# Notebook: a three-helix minibinder on the helical face of beta-barrel assembly-enhancing protease

The surface covered by this 68-residue minibinder is a mostly helical face, oily through its middle and dotted with charged and polar side chains. It belongs to beta-barrel assembly-enhancing protease from Candidatus Thorarchaeota; the sequence used may be only one domain of it. Structures and outcomes alike were computed, not measured: each edit was judged by how favorably a structure prediction model viewed the resulting interface.

Target sequence: MGGHRNNRTCEQLSETEIEDENILGHFQEAIQRVEVSGEMRSAIGVEYACLRSMMLEPRNATMWNALALVYMMSDCAQEAEEAIERSLDIDTSNAWTWTIWGDLLRQEGRLMESERAYRMATELDPNDIHAMRYLAVLRSERGAHPEAVDLFQTLISFTPNDQDLWDAYATCLRRLTD

Starting binder sequence: MSVREYYEEVIEEVLDRLDEDSLAYIYLDKYGEKFFDVILRIADNDPDVDVEELLEDFLYMFLEASRQ

The two are predicted to dock like this:
Amino acid sequence: MGGHRNNRTCEQLSETEIEDENILGHFQEAIQRVEVSGEMRSAIGVEYACLRSMMLEPRNATMWNALALVYMMSDCAQEAEEAIERSLDIDTSNAWTWTIWGDLLRQEGRLMESERAYRMATELDPNDIHAMRYLAVLRSERGAHPEAVDLFQTLISFTPNDQDLWDAYATCLRRLTD
Amino acid sequence: MSVREYYEEVIEEVLDRLDEDSLAYIYLDKYGEKFFDVILRIADNDPDVDVEELLEDFLYMFLEASRQ
């Protein structure tokens, strides 16, 4: 049975007025308790909500992407990879999925696979600055300096005050003459 | 205040508490808007979901992870 959907839009939900007039004060009190608790219980709640929603809408690639991030934050790399695979089985043209895949692969040290995933992400969304940044860095580190320099020049035009980006660019330029 | 206005306020408060070099900061900064859209979709699919509570749990997750 496919998921049941009402026709209310996410835009309508985002514009709903919150009834709790002191919700910011309540948030600030709760956040202090979270900081001292030492428990990882909130990730379980988010995972449960995602899984329950998937019972109603099982072919939602974006929901699988969200679950992958929950697993990445929980240091559950195998579960994160499985969620990404499910997302890609549904939709191979969602740039967000490829960016998440690149991030996971990079953290696991699978750098050539990570570079390919980030390349897919930047081809699907040329405004994904995070994917473009990691693509440039990975290319520079493996010695593909001309390709990396082109990416760094584009990145600098977006964020010209980013000192870490300028440092990476300078390192890449120095290596290009080796 | 609207749900969107609430999220915009509280996400910045969480980001301010995270180390900018931490995994938790990087992912929340990078994916925070996409997760907001997911939370709205979950609430659209399931009218029993308390959207404010889910937003808060999502944000708490990053604070919990940063202590690891």

In the starting model, binder helix 1 lay along target residues S14 to I31, with Y6, V10 and V14 near I23, L24 and F27. Helix 2 crossed the middle, where Y31 and F35 met L69, A66 and W96, and I42 met A49 and C50. Helix 3 set L59 and Y60 on F27 and F62 on M73. Charged pairs included R17 with E35 and R41 with E57.

Each mutant was compared with the incumbent, the best design so far, and replaced it only if predicted to be better.

## N45E

Binder N45, near the end of helix 2, hydrogen-bonded to target S53 and E57. The edit exchanged its neutral amide for an acid.

The mutant was predicted to be strongly deleterious, so the starting design remained the incumbent. E45 kept the bond to S53 but now sat near E57, another acid. Repulsion between the two negative charges is the likely reason.

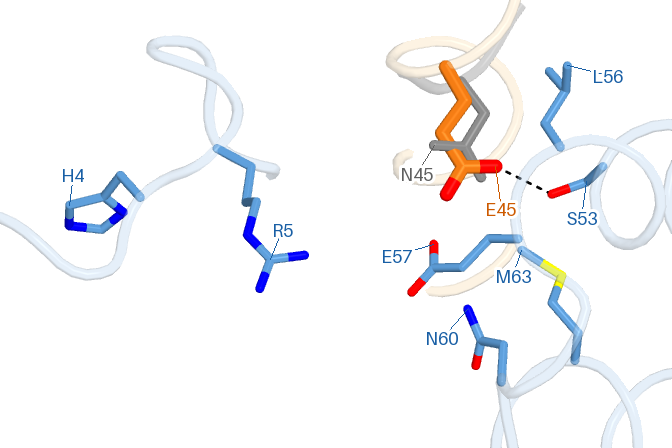
Close-up of N45E, with the old side chain in gray, the new one in orange and target residues, including S53 and E57, in blue. The close-ups each come from a single predicted structure, whose polar contacts are dashed; the text follows the consensus of the predictions, so the two can differ.

## R67E

R67 sits at the end of binder helix 3, where it only grazed target E35. This edit reversed its charge.

Predicted affinity fell, and the incumbent stayed. E67 made no more than a glancing contact with V34. The probable cost was placing a negative charge in a neighborhood that already holds the target acid E35.

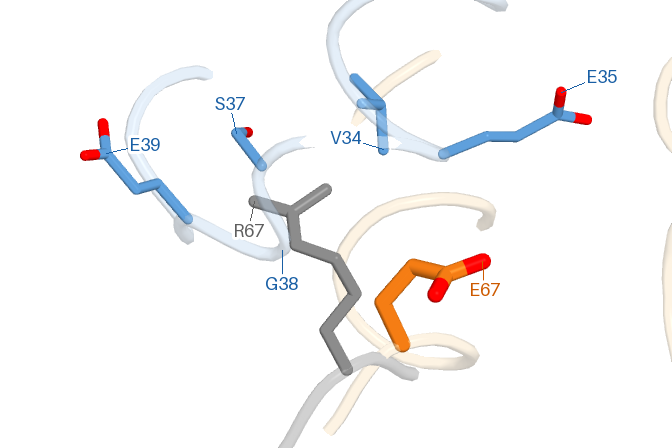
Close-up of R67E with target residues V34, E35 and E39.

## Y31M/F58V

Y31, in the middle of binder helix 2, lay against target L69, W96 and T99. F58, on helix 3, came only marginally close to V46. Both aromatic residues were replaced by aliphatic ones.

The double mutant was predicted to be severely harmful and was not carried forward. The model no longer settled on a reliable binding arrangement. Losing two aromatic rings may be to blame, but the pair cannot show which loss mattered more.

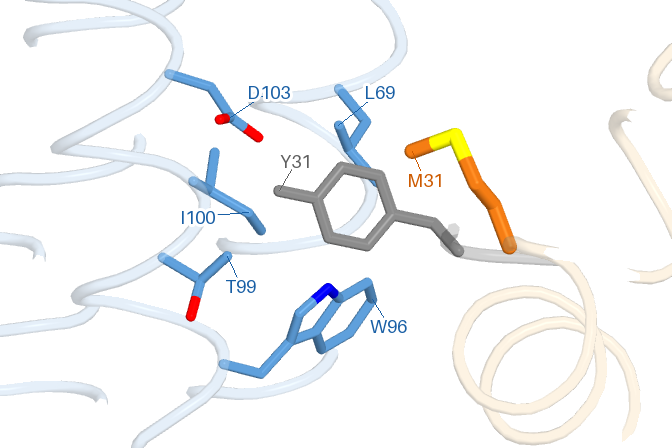
Close-up of Y31M with target residues L69, W96, T99 and D103.

## L23E/Q68R

L23, at the start of binder helix 2, had slight contact with target Q107. Q68, at the binder's C-terminal end, rested on M40. The edits introduced an acid and a base.

Together they were predicted to improve binding, and this mutant became the incumbent. E23 formed a salt bridge with target R106, while R68 hydrogen-bonded to the backbone of M73 and S74 and lay against D75. Y27 also gained a hydrogen bond to R106. Opposite charges probably helped, though the pair leaves the credit undivided.

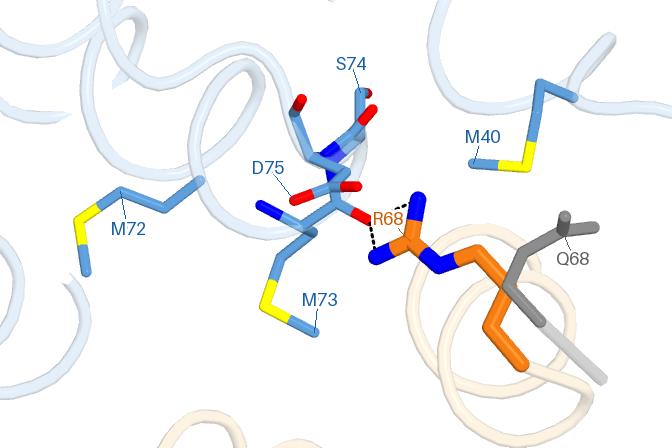
Close-up of Q68R with target residues M40, M73, S74 and D75.

## I26A/D57S

I26, on helix 2 of the new incumbent, brushed target H130 and Y134. D57, on helix 3, rested on S42. Both edits shortened the side chain.

The result was predicted to be highly deleterious, so the incumbent held. A26 lost lasting contact with the target, S57 touched S42 and V46 only lightly, and Y27 lost its hydrogen bond to R106. Reduced side-chain size is a plausible cause, but the two edits were not separated.

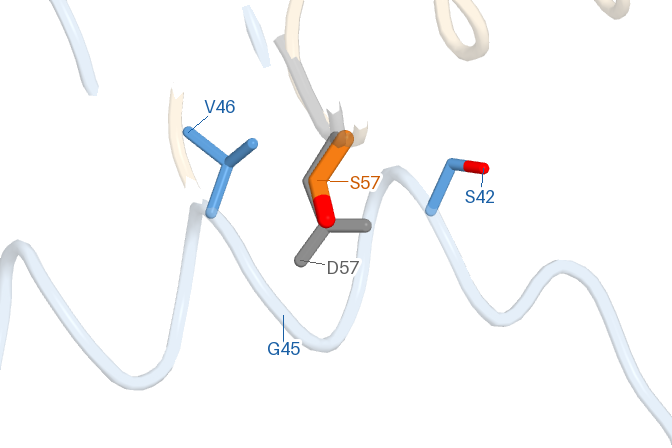
Close-up of D57S with target residues S42, G45 and V46.

## D50F/E53Y

D50, in the loop before binder helix 3, and E53, near that helix's start, had no stable contact with the target. The edits turned two acids into large aromatic residues.

This mutant was expected to hurt binding badly, and the incumbent stayed. The binder was placed differently on the target, yet neither new ring made a steady contact there. The listed contacts do not explain the change or assign it to one edit.

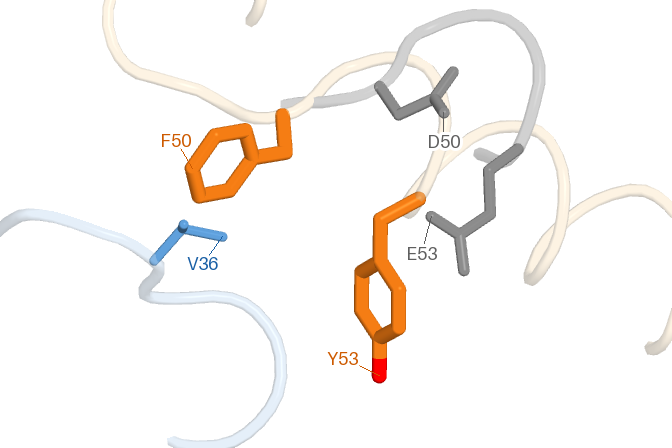
Close-up of E53Y and D50F, with the old binder laid onto the new pose and target residue V36 drawn.

## N45E, again

The earlier edit was repeated in the incumbent carrying E23 and R68. N45 still hydrogen-bonded to target S53 and E57.

Again it was predicted to be very harmful, and the incumbent was kept. This time the binder adopted another pose, with E45 hydrogen-bonded to S14 instead. An acid being unwelcome near E57 would fit both attempts.

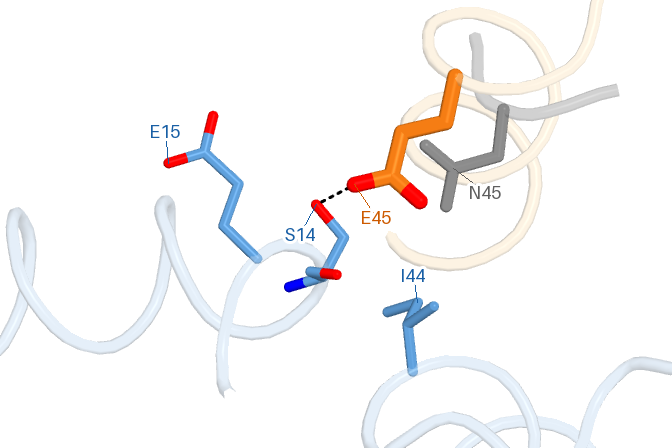
Close-up of N45E, with the old binder laid onto the new pose and target residues S14, E15 and I44 drawn.

## R67A

In the incumbent, R67 at the end of helix 3 made no persistent contact with the target. Alanine removed both its charge and most of its length.

The edit was predicted to be neutral, so the incumbent was unchanged. A67 also lacked a steady contact; nearby, R68 gained a salt bridge with target D75 while E64 lost a hydrogen bond to the backbone of A43. With R67 doing little in this model, its removal could plausibly be tolerated. That fits the idea that R67E suffered from its added negative charge.

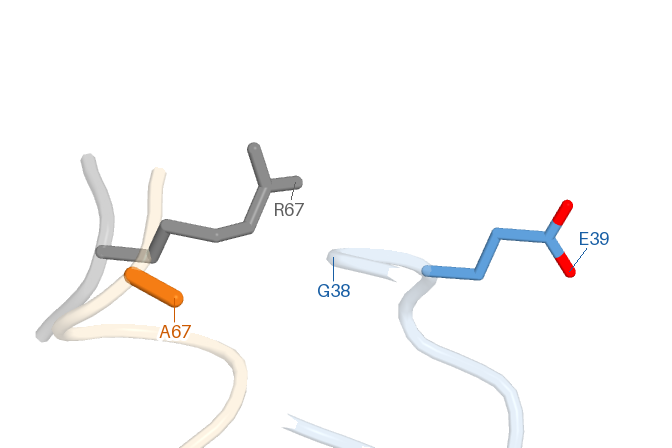
Close-up of R67A with target residues G38 and E39.

## E52R

E52, at the start of binder helix 3, lightly touched target I18 and I23. The edit replaced its acid with a longer base.

Predicted affinity fell sharply, and the incumbent remained. R52 found no stable partner, the binder shifted, and contacts were lost elsewhere: Y27 with R106 and Q107, and Y31 with L69. The shift may account for the damage, but the contacts do not show why arginine would cause it.

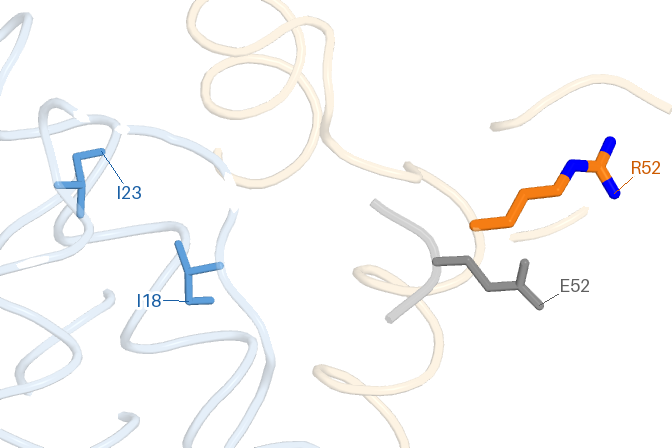
Close-up of E52R with target residues I18 and I23.

## F62L

F62, on binder helix 3, sat against target M73. Leucine kept the site oily but removed the aromatic ring.

The mutant was predicted to impair binding greatly; the incumbent stayed. L62 still met M73, and Y27 gained a hydrogen bond to D103 but lost those to R106 and Q107. The smaller, non-aromatic side chain may have filled the site less well, although the surviving M73 contact leaves the size of the drop only partly explained.

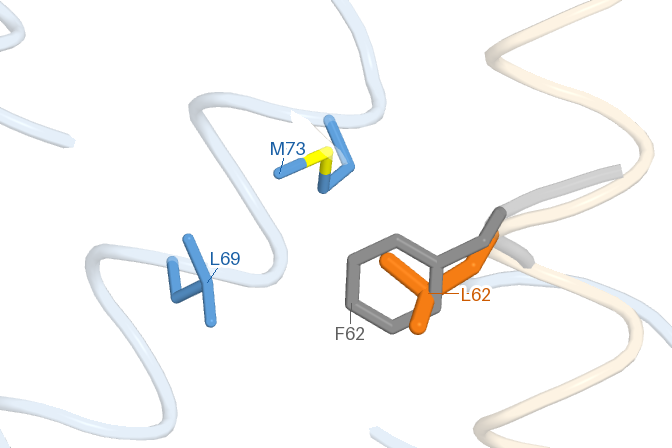
Close-up of F62L with target residues L69 and M73.

## Y27F/Y31F

Both tyrosines lie on binder helix 2. Y27 touched target L69, M72, M73, D103 and Q107, with hydrogen bonds to R106 and Q107; Y31 met L69, W96, T99 and I100, with a hydrogen bond to D103. The edits removed only the hydroxyl groups.

The pair was predicted to be severely deleterious, leaving the incumbent in place. No dependable arrangement emerged. Since both rings were retained, loss of the polar hydroxyls is the likely cause, with the shares unresolved.

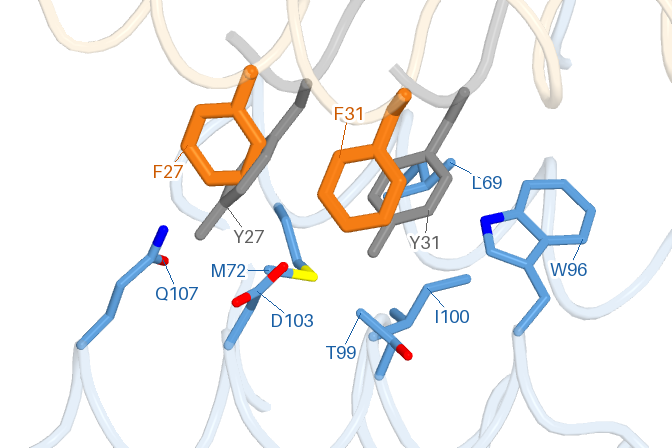
Close-up of Y31F and Y27F with target residues W96, D103 and Q107.

## R17Y

R17, toward the end of binder helix 1, lay on target I31 in the incumbent; in the starting model it had also paired with E35. Tyrosine brought a ring but no positive charge.

This edit was expected to hurt a great deal, and it was not adopted. The predicted binding arrangement became unreliable. Losing a charge that can pair with E35 is a reasonable explanation.

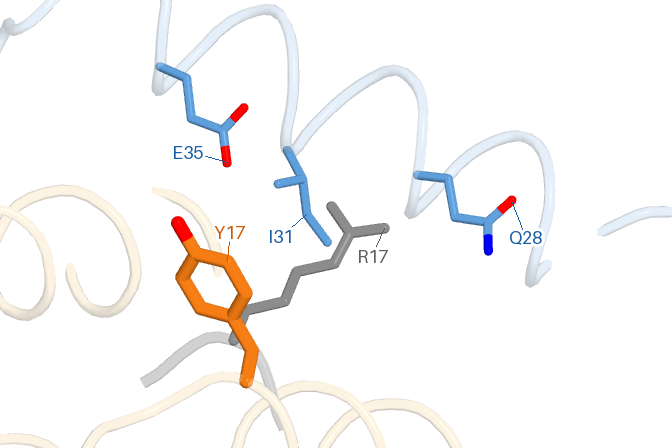
Close-up of R17Y, with the variant laid onto the earlier design's pose and target residues Q28, I31 and E35 drawn.

## E23L

E23, at the start of helix 2, formed the salt bridge with target R106. The edit restored the starting leucine while leaving R68 in place.

The outcome was predicted to be harmless but no improvement, so the incumbent kept E23. L23 rested on Q107 instead, and M1 gained backbone hydrogen bonds to E17 and I18, while Y27 lost its bond to R106. These gains and losses may have balanced. The near tie also suggests that Q68R supplied most of the earlier predicted gain.

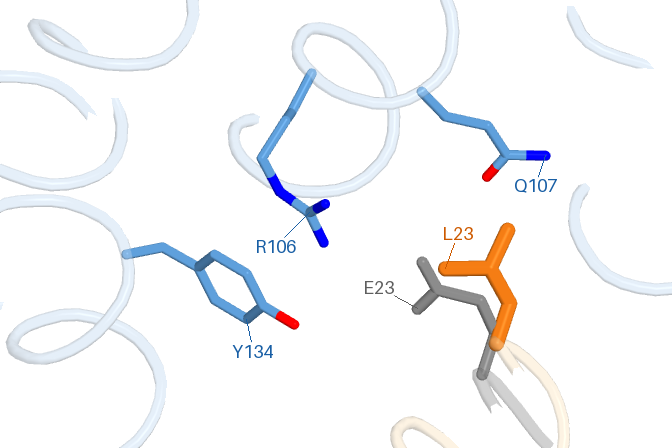
Close-up of E23L with target residues R106, Q107 and Y134.

## Y6D

Y6, on binder helix 1, rested against target I23. Aspartate replaced its large ring with a short, charged side chain.

The mutant was predicted to be profoundly harmful, and the incumbent stayed. No trustworthy pose remained. A negative charge is a poor match for oily I23, which probably explains the loss.

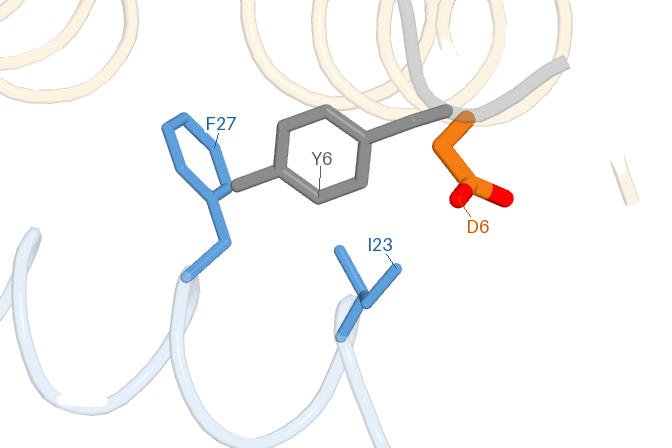
Close-up of Y6D, with the variant laid onto the earlier design's pose and target residues I23 and F27 drawn.

## Y31L

Y31 contacted target L69, W96, T99 and I100 and hydrogen-bonded to D103. Here it changed alone, to leucine.

Predicted affinity dropped steeply, and the incumbent survived. The binder moved to a different pose, where L31 met M54 and W64. Leucine is oily but lacks both the aromatic ring and the hydroxyl, so it could not replace the full set of Y31 contacts. This single edit shows the position's predicted importance without a second change to confuse it.

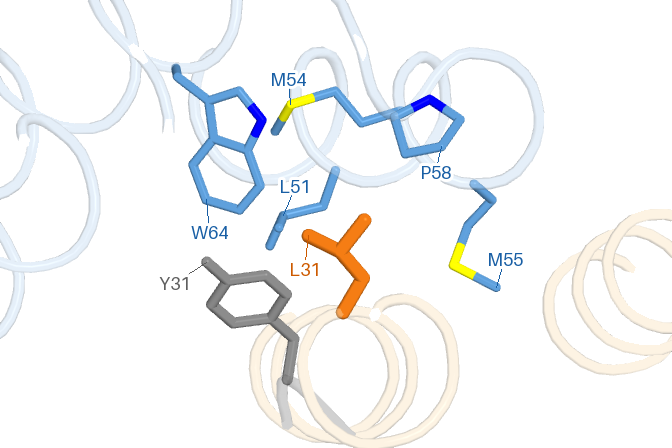
Close-up of Y31L, with the old binder laid onto the new pose and target residues M54, M55 and W64 drawn.

## L63F

L63, on binder helix 3, lay against target I31. Phenylalanine offered a larger oily side chain.

The edit was predicted to impair binding severely and was not kept. F63 lost steady contact with the target, and E64 lost its hydrogen bond to the backbone of R41. The added bulk probably did not fit where leucine had.

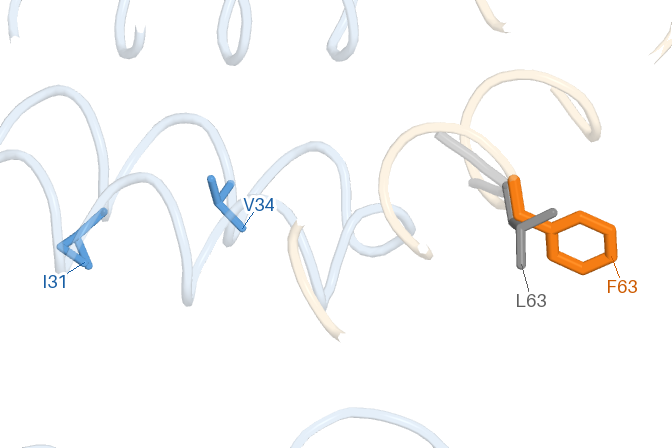
Close-up of L63F with target residues I31 and V34.

## I26L/E53Y

I26 skimmed target H130 and Y134, while E53 had no stable target contact. One edit rearranged an oily side chain; the other replaced an acid with an aromatic residue.

Together they were predicted to be markedly deleterious, and the incumbent remained. The model gave no reliable pose. The contacts do not explain the failure, nor can it be assigned to either edit.

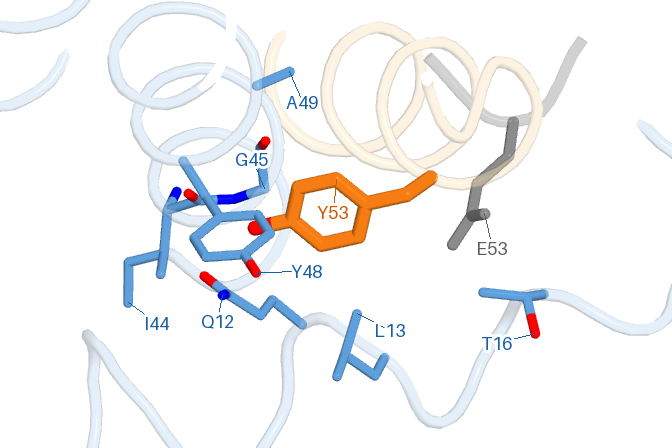
Close-up of E53Y, with the variant laid onto the earlier design's pose and target residues L13, I44 and Y48 drawn.

## K30H

K30, on helix 2, formed a salt bridge with target D128 and lay against H130. Histidine exchanged the long, charged chain for a compact aromatic ring.

The mutant was predicted to be beneficial and became the incumbent. H30 kept H130 but gave up the D128 salt bridge; M1 regained backbone hydrogen bonds to E17 and I18 and touched L24. An aromatic side chain may suit H130 better, though the contacts do not settle why this outweighed the lost salt bridge.

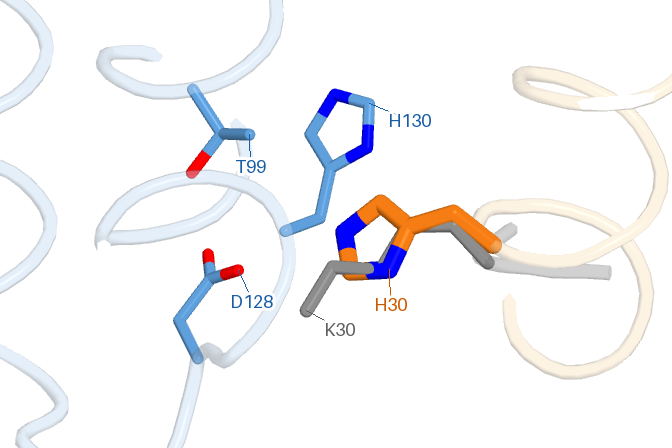
Close-up of K30H with target residues T99, D128 and H130.

## The final design

The last incumbent was the best overall, with predicted binding far better than the starting design's. It carries L23E, K30H and Q68R.

Final binder sequence: MSVREYYEEVIEEVLDRLDEDSEAYIYLDHYGEKFFDVILRIADNDPDVDVEELLEDFLYMFLEASRR

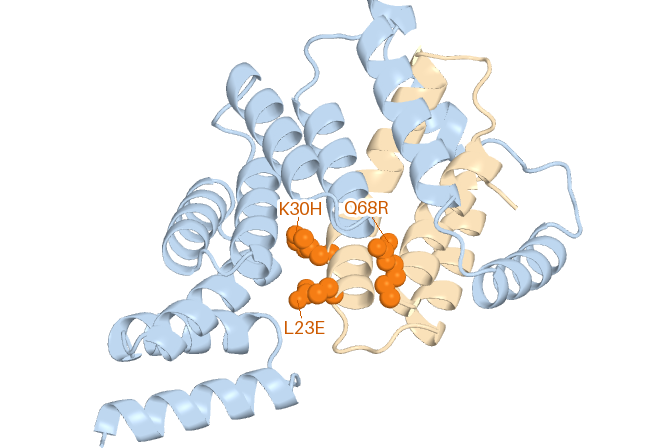
The whole final complex, with the target pale blue, the binder pale orange and the side chains that differ from the start shown as orange spheres.

## What this target wants from a binder

The predictions favor a tyrosine at binder position 31, facing L69, W96, T99, I100 and D103. Leucine alone failed there; methionine and phenylalanine also failed, but alongside other edits. Y27 appears useful for its contacts with R106 and Q107, although it was never tested alone.

The oily contacts want particular shapes, not just greasiness. Y6 suits I23 where aspartate did not, F62 outperformed leucine beside M73, and L63 outperformed phenylalanine beside I31.

Charge should follow the target's own. R17 is favored near E35, and a neutral N45 beside S53 and E57. At position 67, alanine was tolerated but glutamate was not, which argues against adding an acid near E35. R68 is favored near D75, while position 23 accepts glutamate or leucine about equally. Histidine is preferred to lysine at position 30, beside H130.

E52 is best left alone, though the reason is unclear. Changes at I26, D50, E53, F58 and D57 fared badly only in pairs, so their separate effects remain open.